# Mutational analysis of an antibody Fv against a Devosia ABM domain-containing protein

The starting design was an antibody Fv modelled against an ABM domain-containing protein from Devosia, lying mainly across one target helix. All structures and binding outcomes reported here were computed, and none was measured.

Target sequence: MILRQWSARIRTADEARYVAYIEETGAAHYAATDGNLGFQILTSAEADGISTITTLSWWTDLAAVKRFAGEDYQRAQYYPEDDAFLVERTEFVQHHLVRASAMGGVR

Starting design: VH: QVQLVQSGAEVRKPGASTKVSCKASGYTFTDYWMHWVRQAPGQGLEWMGIIDAQYGSTTYAQKLQGRVTMTRDTSTSTVYMELSSLRSEDTAVYYCARGGGRRGLSIWILDYWGQGTLVTVSS VL: QSVLTQPSSVSGTPGQRVTISCSGSSSNIRYPSVNWYQQLPGTAPKLLIYGNDKRPSGVPDRFSGSKSGTSASLAISGLQSEDEADYYCAAFFLSTASLVFGGGTKLTVL

Predicted complex (target, then binder):
Amino acid sequence: MILRQWSARIRTADEARYVAYIEETGAAHYAATDGNLGFQILTSAEADGISTITTLSWWTDLAAVKRFAGEDYQRAQYYPEDDAFLVERTEFVQHHLVRASAMGGVR
Amino acid sequence: QVQLVQSGAEVRKPGASTKVSCKASGYTFTDYWMHWVRQAPGQGLEWMGIIDAQYGSTTYAQKLQGRVTMTRDTSTSTVYMELSSLRSEDTAVYYCARGGGRRGLSIWILDYWGQGTLVTVSS
Amino acid sequence: QSVLTQPSSVSGTPGQRVTISCSGSSSNIRYPSVNWYQQLPGTAPKLLIYGNDKRPSGVPDRFSGSKSGTSASLAISGLQSEDEADYYCAAFFLSTASLVFGGGTKLTVL
């Protein structure tokens, strides 16, 4: 199981709108890709009206990641309107081998 | 010029299968996803499913799971939709429609549509 | 059970402004974007509006979209006889990984 992690910086005022955009674009693409096991979209407010936004996506194997991201899978993928939100881009994404996992019910 | 050209009208008996084709031209076929949407006579649009033209990944409407199969042939830039165990309520016009993908808009925005294929299920 | 509710019909006269509503069925379900499709009589649907309010190339600017909360609206200003068609809203629902169409609205130009 592989965790794909992407993070970038946005204006705090844009958090809700950009989460919505990601849900329609990248996360909707996760949902249609064989071998996706789920995702989370995270925000963390910083100083000066800037937030970090992070997507976490879980995949059965590297072949599944490649079905989503293509052969150059370590490079971040962007949709046409991402640039309207991003203060700072991330060029590369991280991939982690998941060694242990547990998750409780959502409250 | 983006074009989606579908196969001709079909008449089928209940319990049979139908397979409708959609040939794409005017763009890089493998960069986009393809949807299938149907419309029964006098009714609204009903989404059936989506296929990734590059990898063949599919997601089907829950109502149709187990009866619908979508495939593609990258050498002919063609997608196919096969619906089995046909019933009279499957009588509809069947449309292919292009979604985004690695290019363009979201995969869930249907920017170009085929002309439609009438499938009639009658005894 | 349609998650997206549209009126079954609306009407207007040439030159008027008409609106067609599209609303979520029962809860604060988040609809990040609503798209609109026009279906002229006897033809395939055509993308009219995407992302709530954006027009693809070739769609006249008298067509506009907006969204407030869980409700979206398509507006047609300067109504013309050729606008007589069925109009569908649509949204992607991440929880079911599915596209849902509204029931459709028949626009009659009187």
């Amino acid at each position: 199981m592989i965790l794909r992690q992407w993070s970038a910086r946005i204006r705090t005022a844009d958090e809700a709108r950009y989460v919505a955009y990601i849900e329609e674009t990248g996360a909707a693409h996760y949902a249609a890709t064989d071998g996706n096991l789920g995702f989370q979209i995270l925000t963390s407010a910083e100083a000066d009206g800037i937030s970090t936004i992070t997507t976490l996506s879980w995949w059965t194997d590297l072949a599944a990641v490649k079905r989503f991201a293509g052969e150059d899978y370590q490079r971040a993928q962007y949709y046409p309107e991402d640039d309207a939100f991003l203060v700072e881009r991330t060029e590369f994404v991280q991939h982690h081998l998941v060694r242990a996992s547990a998750m409780g019910g959502v409250r | 010029q983006v074009q989606l050209v579908q196969s001709g009208a079909e008449v089928r008996k209940p319990g049979a299968s139908t397979k409708v084709s959609c040939k794409a031209s005017g763009y890089t076929f493998t960069d986009y996803w393809m949807h299938w949407v149907r419309q029964a006579p006098g009714q609204g649009l009903e989404w059936m499913g989506i296929i990734d033209a590059q990898y063949g990944s599919t997601t089907y409407a829950q109502k149709l799971q187990g009866r619908v199969t979508m495939t593609r042939d990258t050498s002919t830039s063609t997608v196919y939709m096969e619906l089995s165990s046909l019933r009279s309520e499957d009588t509809a016009v069947y449309y292919c429609a292009r979604g985004g993908g690695r290019r363009g808009l979201s995969i869930w925005i249907l920017d170009y549509w085929g002309q439609g294929t009438l499938v009639t299920v009658s005894s | 059970q349609s998650v997206l509710t549209q009126p079954s019909s609306v009407s207007g006269t040439p030159g008027q402004r008409v609106t067609i509503s599209c609303s979520g069925s029962s809860s604060n379900i988040r609809y990040p974007s609503v798209n609109w499709y026009q279906q002229l009589p006897g033809t395939a649907p055509k993308l009219l509006i995407y992302g709530n309010d954006k027009r693809p190339s070739g769609v006249p600017d008298r067509f506009s979209g907006s969204k407030s909360g869980t409700s979206a609206s398509l507006a047609i200003s300067g109504l013309q006889s050729e606008d007589e068609a069925d109009y569908y809203c649509a949204a992607f629902f991440l929880s079911t990984a599915s596209l849902v169409f509204g029931g459709g609205t028949k626009l009659t130009v009187l």

Numbering is sequential along each chain. Antibody residues are marked heavy or light, and unmarked residues belong to the target.

Along that helix, light R30 formed a salt bridge with E23, while light S33 and heavy S106 hydrogen-bonded to E24. Light F92 and heavy W108 covered A28, and heavy W33 lay against H29 and A32. Further out, light L94 met F39, light K54 paired with E81, and heavy Y55 and heavy R102 engaged R67. Each trial mutated the incumbent, the best design up to that point, and was judged against it.

## Trial 1. Heavy D52E + heavy G101L

With heavy D52E + heavy G101L, predicted engagement of the target waned sharply. Heavy D52 in CDR-H2 had only grazed R67, as heavy G101 in CDR-H3 had Y79. The variant could not be placed reliably on the target. Replacing glycine may have strained its loop, but neither mutation was tested alone.

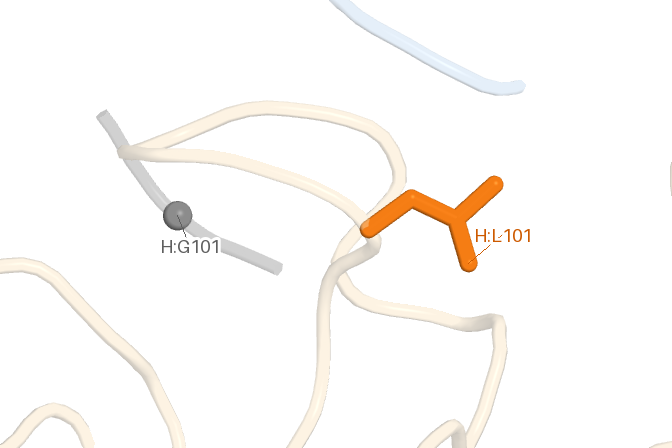
Heavy G101L laid onto the earlier design's pose, with the old side chain gray and the new one orange; target residues, blue in the close-ups, are too distant to be drawn here. In every panel, a dashed line is a polar contact in that particular model; the text counts only contacts that most of the models share.

## Trial 2. Light P32Q + light F92N

Mutated by light P32Q + light F92N, the antibody was expected to bind far less strongly. Light P32 in CDR-L1 had brushed E24, and light F92 in CDR-L3 had rested on A28. No dependable binding arrangement emerged. Both mutations traded a nonpolar ring for a polar amide, plausibly a poor match for this alanine-rich helix.

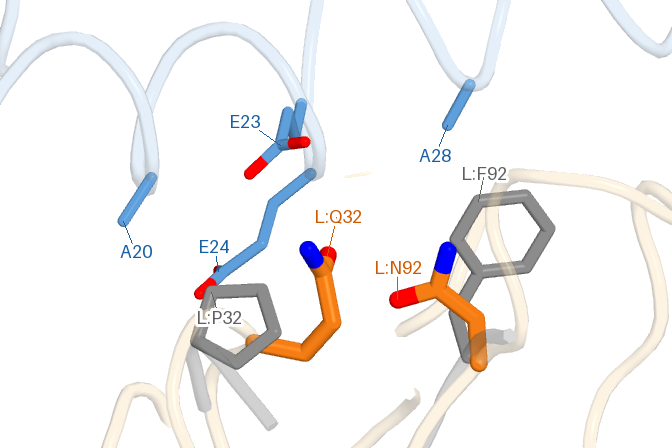
Light P32Q + light F92N laid onto the earlier design's pose, with target A20, E23, E24 and A28.

## Trial 3. Light F92M

The modelled grip of the light F92M variant tightened. Methionine kept the contact with A28, while light P32 gained E23 and light L94 gained E23 and A28, although light S33 lost its backbone hydrogen bond to E24. A flexible nonpolar chain may have let its neighbours settle closer than the rigid ring allowed. The variant became the incumbent.

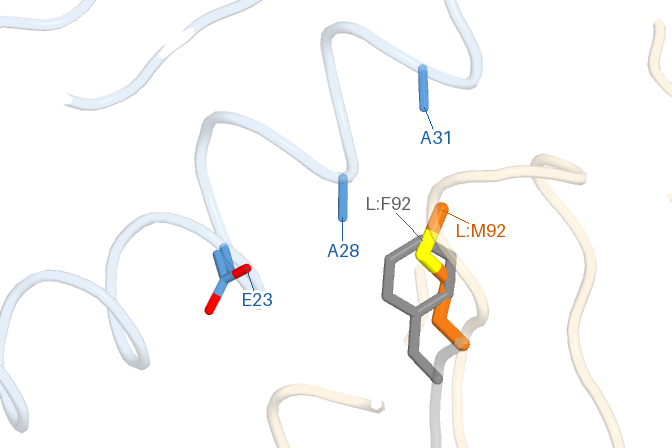
Light F92M with target E23, A28 and A31.

## Trial 4. Heavy T59L

The prediction was that heavy T59L left binding essentially unchanged. Threonine at this CDR-H2 position had skimmed A32, and leucine reached A31 and A32 just as faintly. The added hydrophobic surface apparently found little to cover, and threonine was retained.

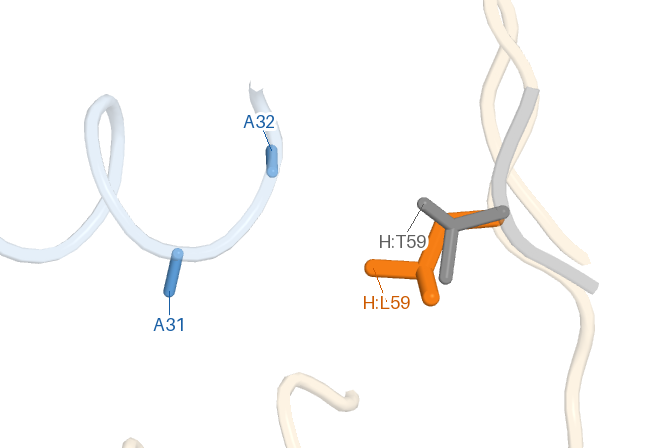
Heavy T59L with target A31 and A32.

## Trial 5. Light L94Y

The predicted affinity of the light L94Y variant came out far behind the incumbent's. Leucine in CDR-L3 had fitted against E23, A27, A28 and F39. Tyrosine kept A27 and F39 and hydrogen-bonded to the E23 backbone, but gave up A28. Light M92 also lost A28, and heavy S106 lost T25, suggesting that the larger ring disturbed the fit along the helix.

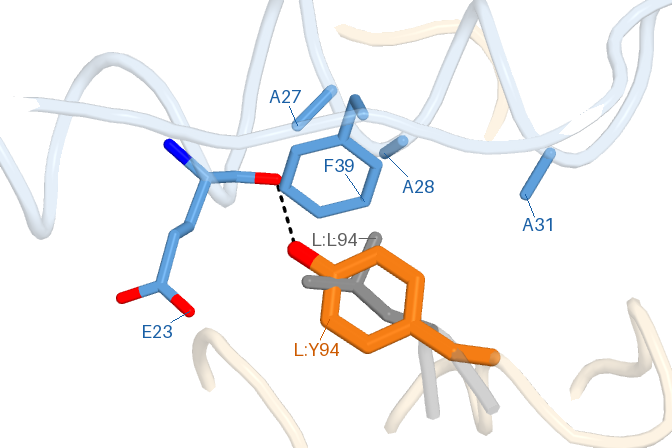
Light L94Y with target E23, A27, A28, A31 and F39.

## Trial 6. Heavy T59K

Introducing heavy T59K improved predicted binding. Lysine lay firmly against A32, which threonine had only skimmed. Heavy S57 gained contact with D34 and a hydrogen bond to its backbone, and heavy Y55 reached K66. Since leucine had made little difference, lysine's length or its charge near the acidic D34 may have mattered, though no salt bridge appeared. The mutation joined light F92M in the incumbent.

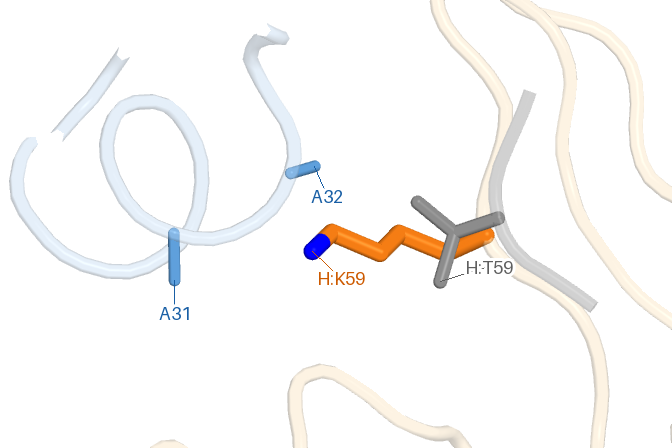
Heavy T59K with target A31 and A32.

## Trial 7. Heavy Y55N + heavy R102Y

Computed engagement by the heavy Y55N + heavy R102Y variant waned. In CDR-H2, the smaller asparagine kept R67 but lost K66. In CDR-H3, arginine had hydrogen-bonded to the backbones of R67 and F68, whereas tyrosine found no stable partner. Heavy S57 also released D34. The decline could not be assigned to either mutation alone.

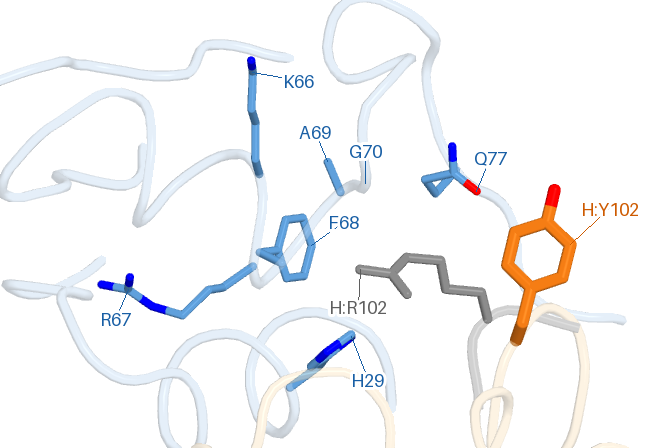
Heavy R102Y with target H29, K66, R67, F68, A69, G70 and Q77.

## Trial 8. Light K54H

Carrying light K54H, the antibody was predicted to bind much less strongly. Lysine in CDR-L2 had formed a salt bridge with E81 in a target loop, and the shorter, largely neutral histidine offered a hydrogen bond instead. Heavy W33 lost H29, heavy Y55 lost K66, and heavy S57 lost its bond to D34. The charge pair may therefore have steadied the wider interface.

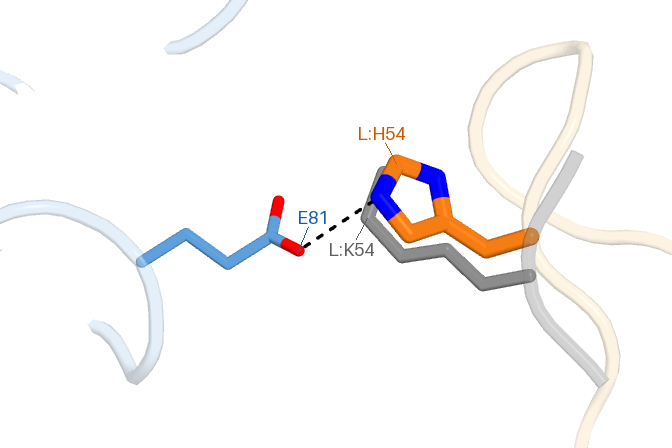
Light K54H with target E81.

## Trial 9. Heavy Y55P + heavy I107F

For heavy Y55P + heavy I107F, the modelled grip loosened greatly. Proline gave up tyrosine's contact with K66 and scarcely reached R67. Phenylalanine in CDR-H3 kept isoleucine's contact with H29 and added Y79, but the antibody shifted on the target, separating heavy S57 from D34 and heavy S106 from T25. Either proline's backbone constraint or phenylalanine's bulk could have been responsible.

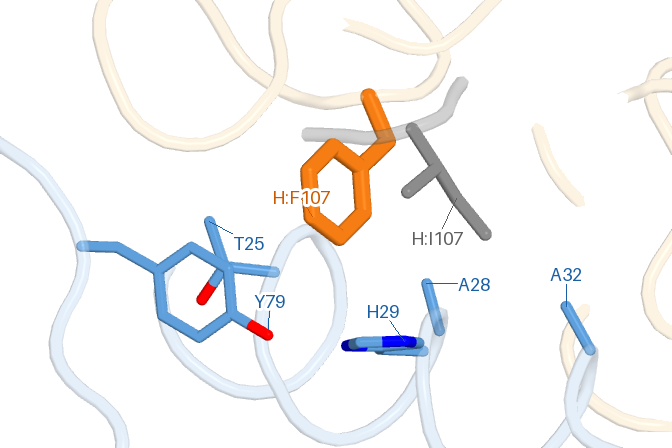
Heavy I107F with target T25, A28, H29, A32 and Y79.

## Trial 10. Heavy L105F

Heavy L105F was expected to leave binding about where it stood. Leucine in CDR-H3 had lightly touched Y79 and P80, and phenylalanine only grazed Y79. The position seemed too peripheral for the ring to matter, and leucine stayed.

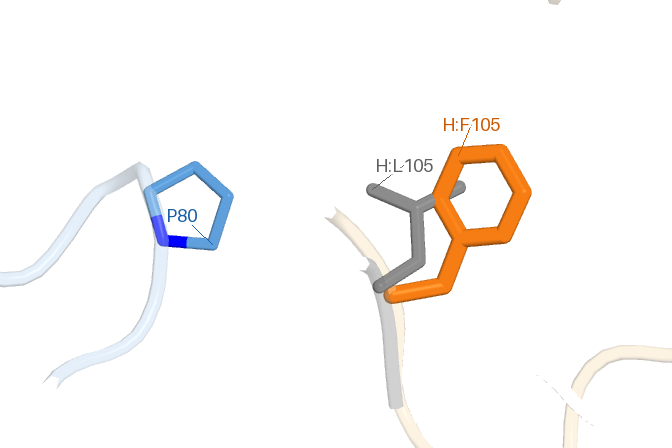
Heavy L105F with target P80.

## Trial 11. Light P32V

In computed affinity, the light P32V variant fell well behind the incumbent. Proline had sat against E23 and E24, whereas valine held no lasting contact, and the heavy S57 bond to D34 disappeared. Because valine is also small and nonpolar, proline's ring shape or its restraint of CDR-L1 was probably what counted.

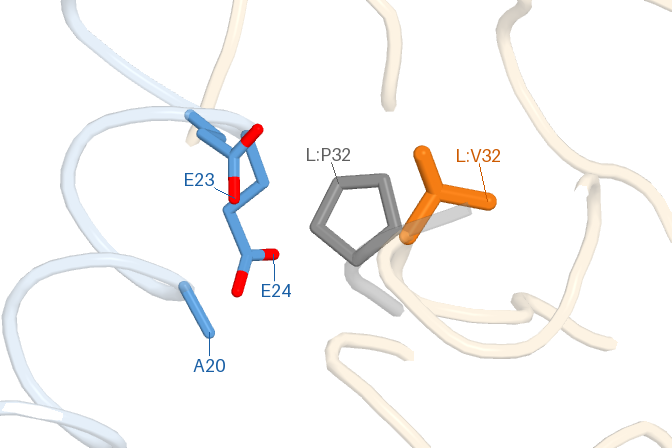
Light P32V with target A20, E23 and E24.

## Trial 12. Light A97Q

Introducing light A97Q brought a decline in predicted binding. Both side chains at this CDR-L3 position met A31. With glutamine, however, heavy S57 and heavy W108 lost their hydrogen bonds to the backbones of D34 and A28, respectively, and heavy S106 left T25. The longer polar chain may have crowded a spot suited to a methyl group.

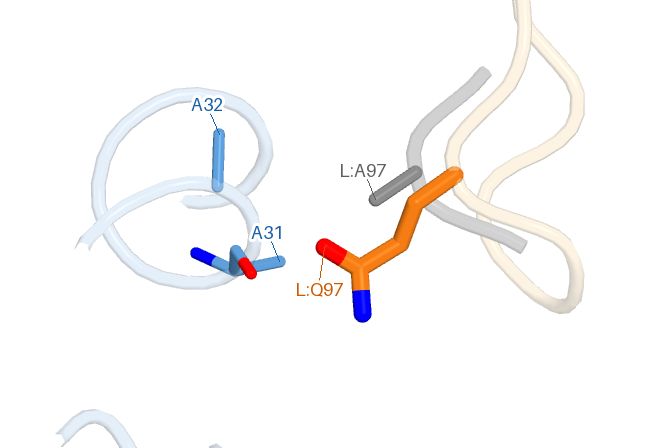
Light A97Q with target A31 and A32.

## Trial 13. Light M92F

On the reversion light M92F, predicted engagement waned. Phenylalanine still met A28, and the backbone hydrogen bond from light S33 to E24 returned, but light P32 lost E23 and light L94 lost A27 and A28. This mirrored trial 3, suggesting that the neighbours' close fit was worth more than that bond. Methionine was kept.

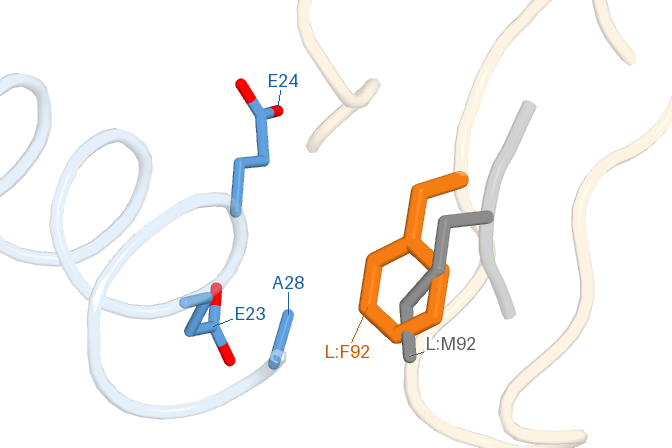
Light M92F with target E23, E24 and A28.

## Trial 14. Heavy I109V

With heavy I109V, the antibody was modelled as binding about as strongly as before. Isoleucine in CDR-H3 had made glancing contact with E24, and the shorter valine made none consistently. That contact apparently contributed little, and the incumbent stood.

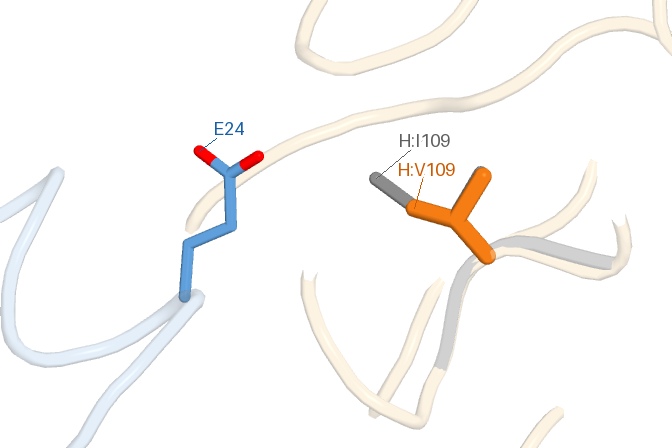
Heavy I109V with target E24.

## Trial 15. Heavy R102P + heavy W108Y

The predicted grip of the heavy R102P + heavy W108Y variant tightened. Proline abandoned arginine's hydrogen bonds to R67 and F68 and lay loosely beside Q77, Y78 and Y79. Tyrosine lost tryptophan's bond to the A28 backbone but spanned both A28 and A32. Heavy S57 gained T33, while heavy Y55 lost K66 and heavy I107 lost H29.

A stiffer CDR-H3 or a better-fitting ring might have outweighed these losses, but the contacts alone did not explain the gain, and neither mutation was isolated. Both entered the incumbent.

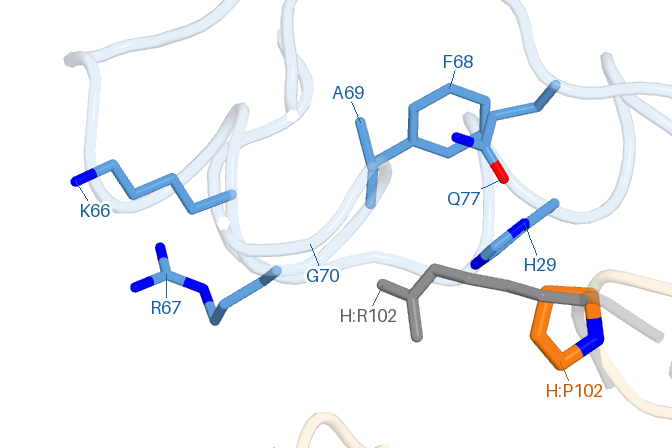
Heavy R102P with target H29, K66, R67, F68, A69, G70 and Q77.

## Trial 16. Heavy S57L

The prediction was that heavy S57L weakened binding severely. Serine in CDR-H2 had nestled against T33 and D34 and hydrogen-bonded to the D34 backbone. Leucine, larger and without a hydroxyl, met R67 instead, and heavy W33 lost H29. New contacts of heavy I107 with H29 and heavy I109 with E24 evidently did not compensate.

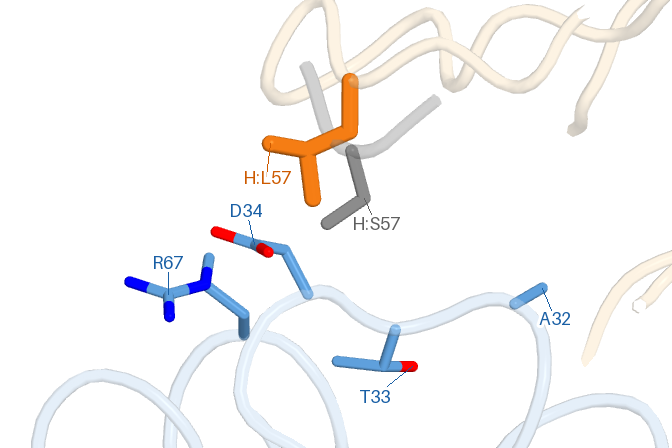
Heavy S57L with target A32, T33, D34 and R67.

## The final design and the target's preferences

The best design was the incumbent from trial 15, carrying light F92M + heavy T59K + heavy R102P + heavy W108Y. Its interface was modelled with confidence, and its predicted binding was far better than the starting design's.

Final design: VH: QVQLVQSGAEVRKPGASTKVSCKASGYTFTDYWMHWVRQAPGQGLEWMGIIDAQYGSTKYAQKLQGRVTMTRDTSTSTVYMELSSLRSEDTAVYYCARGGGPRGLSIYILDYWGQGTLVTVSS VL: QSVLTQPSSVSGTPGQRVTISCSGSSSNIRYPSVNWYQQLPGTAPKLLIYGNDKRPSGVPDRFSGSKSGTSASLAISGLQSEDEADYYCAAMFLSTASLVFGGGTKLTVL

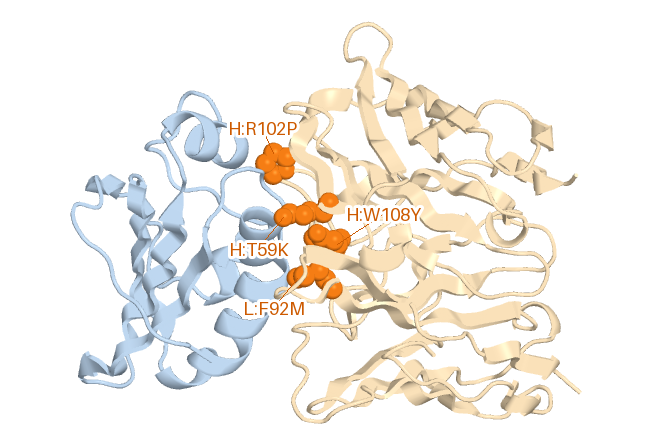
The whole final complex, with the target pale blue, the antibody pale orange and the side chains that differ from the start as orange spheres.

The predictions favored closely fitting, mostly nonpolar side chains along the target helix from A20 to A32: proline at light 32, methionine at light 92, leucine at light 94 and alanine at light 97. Heavy W33 and heavy Y108 supplied aromatic cover for A28, H29 and A32, although heavy Y108 was supported only jointly with heavy P102.

Around this core, they favored lysine at light 54 to pair with E81, lysine at heavy 59 against A32, and a small hydrogen-bonding serine at heavy 57 for the D34 backbone. The bonds from light R30 to E23 and from light S33 and heavy S106 to E24 were present in the final design but never directly tested. Heavy 105 and heavy 109 tolerated the hydrophobic exchanges tried.

The predictions argued against aromatic rings at light 92 or light 94, added bulk at light 97 or heavy 57, and removal of the light 32 proline or the light 54 charge. Against this target, a new local contact was not enough when the neighbouring residues lost their fit.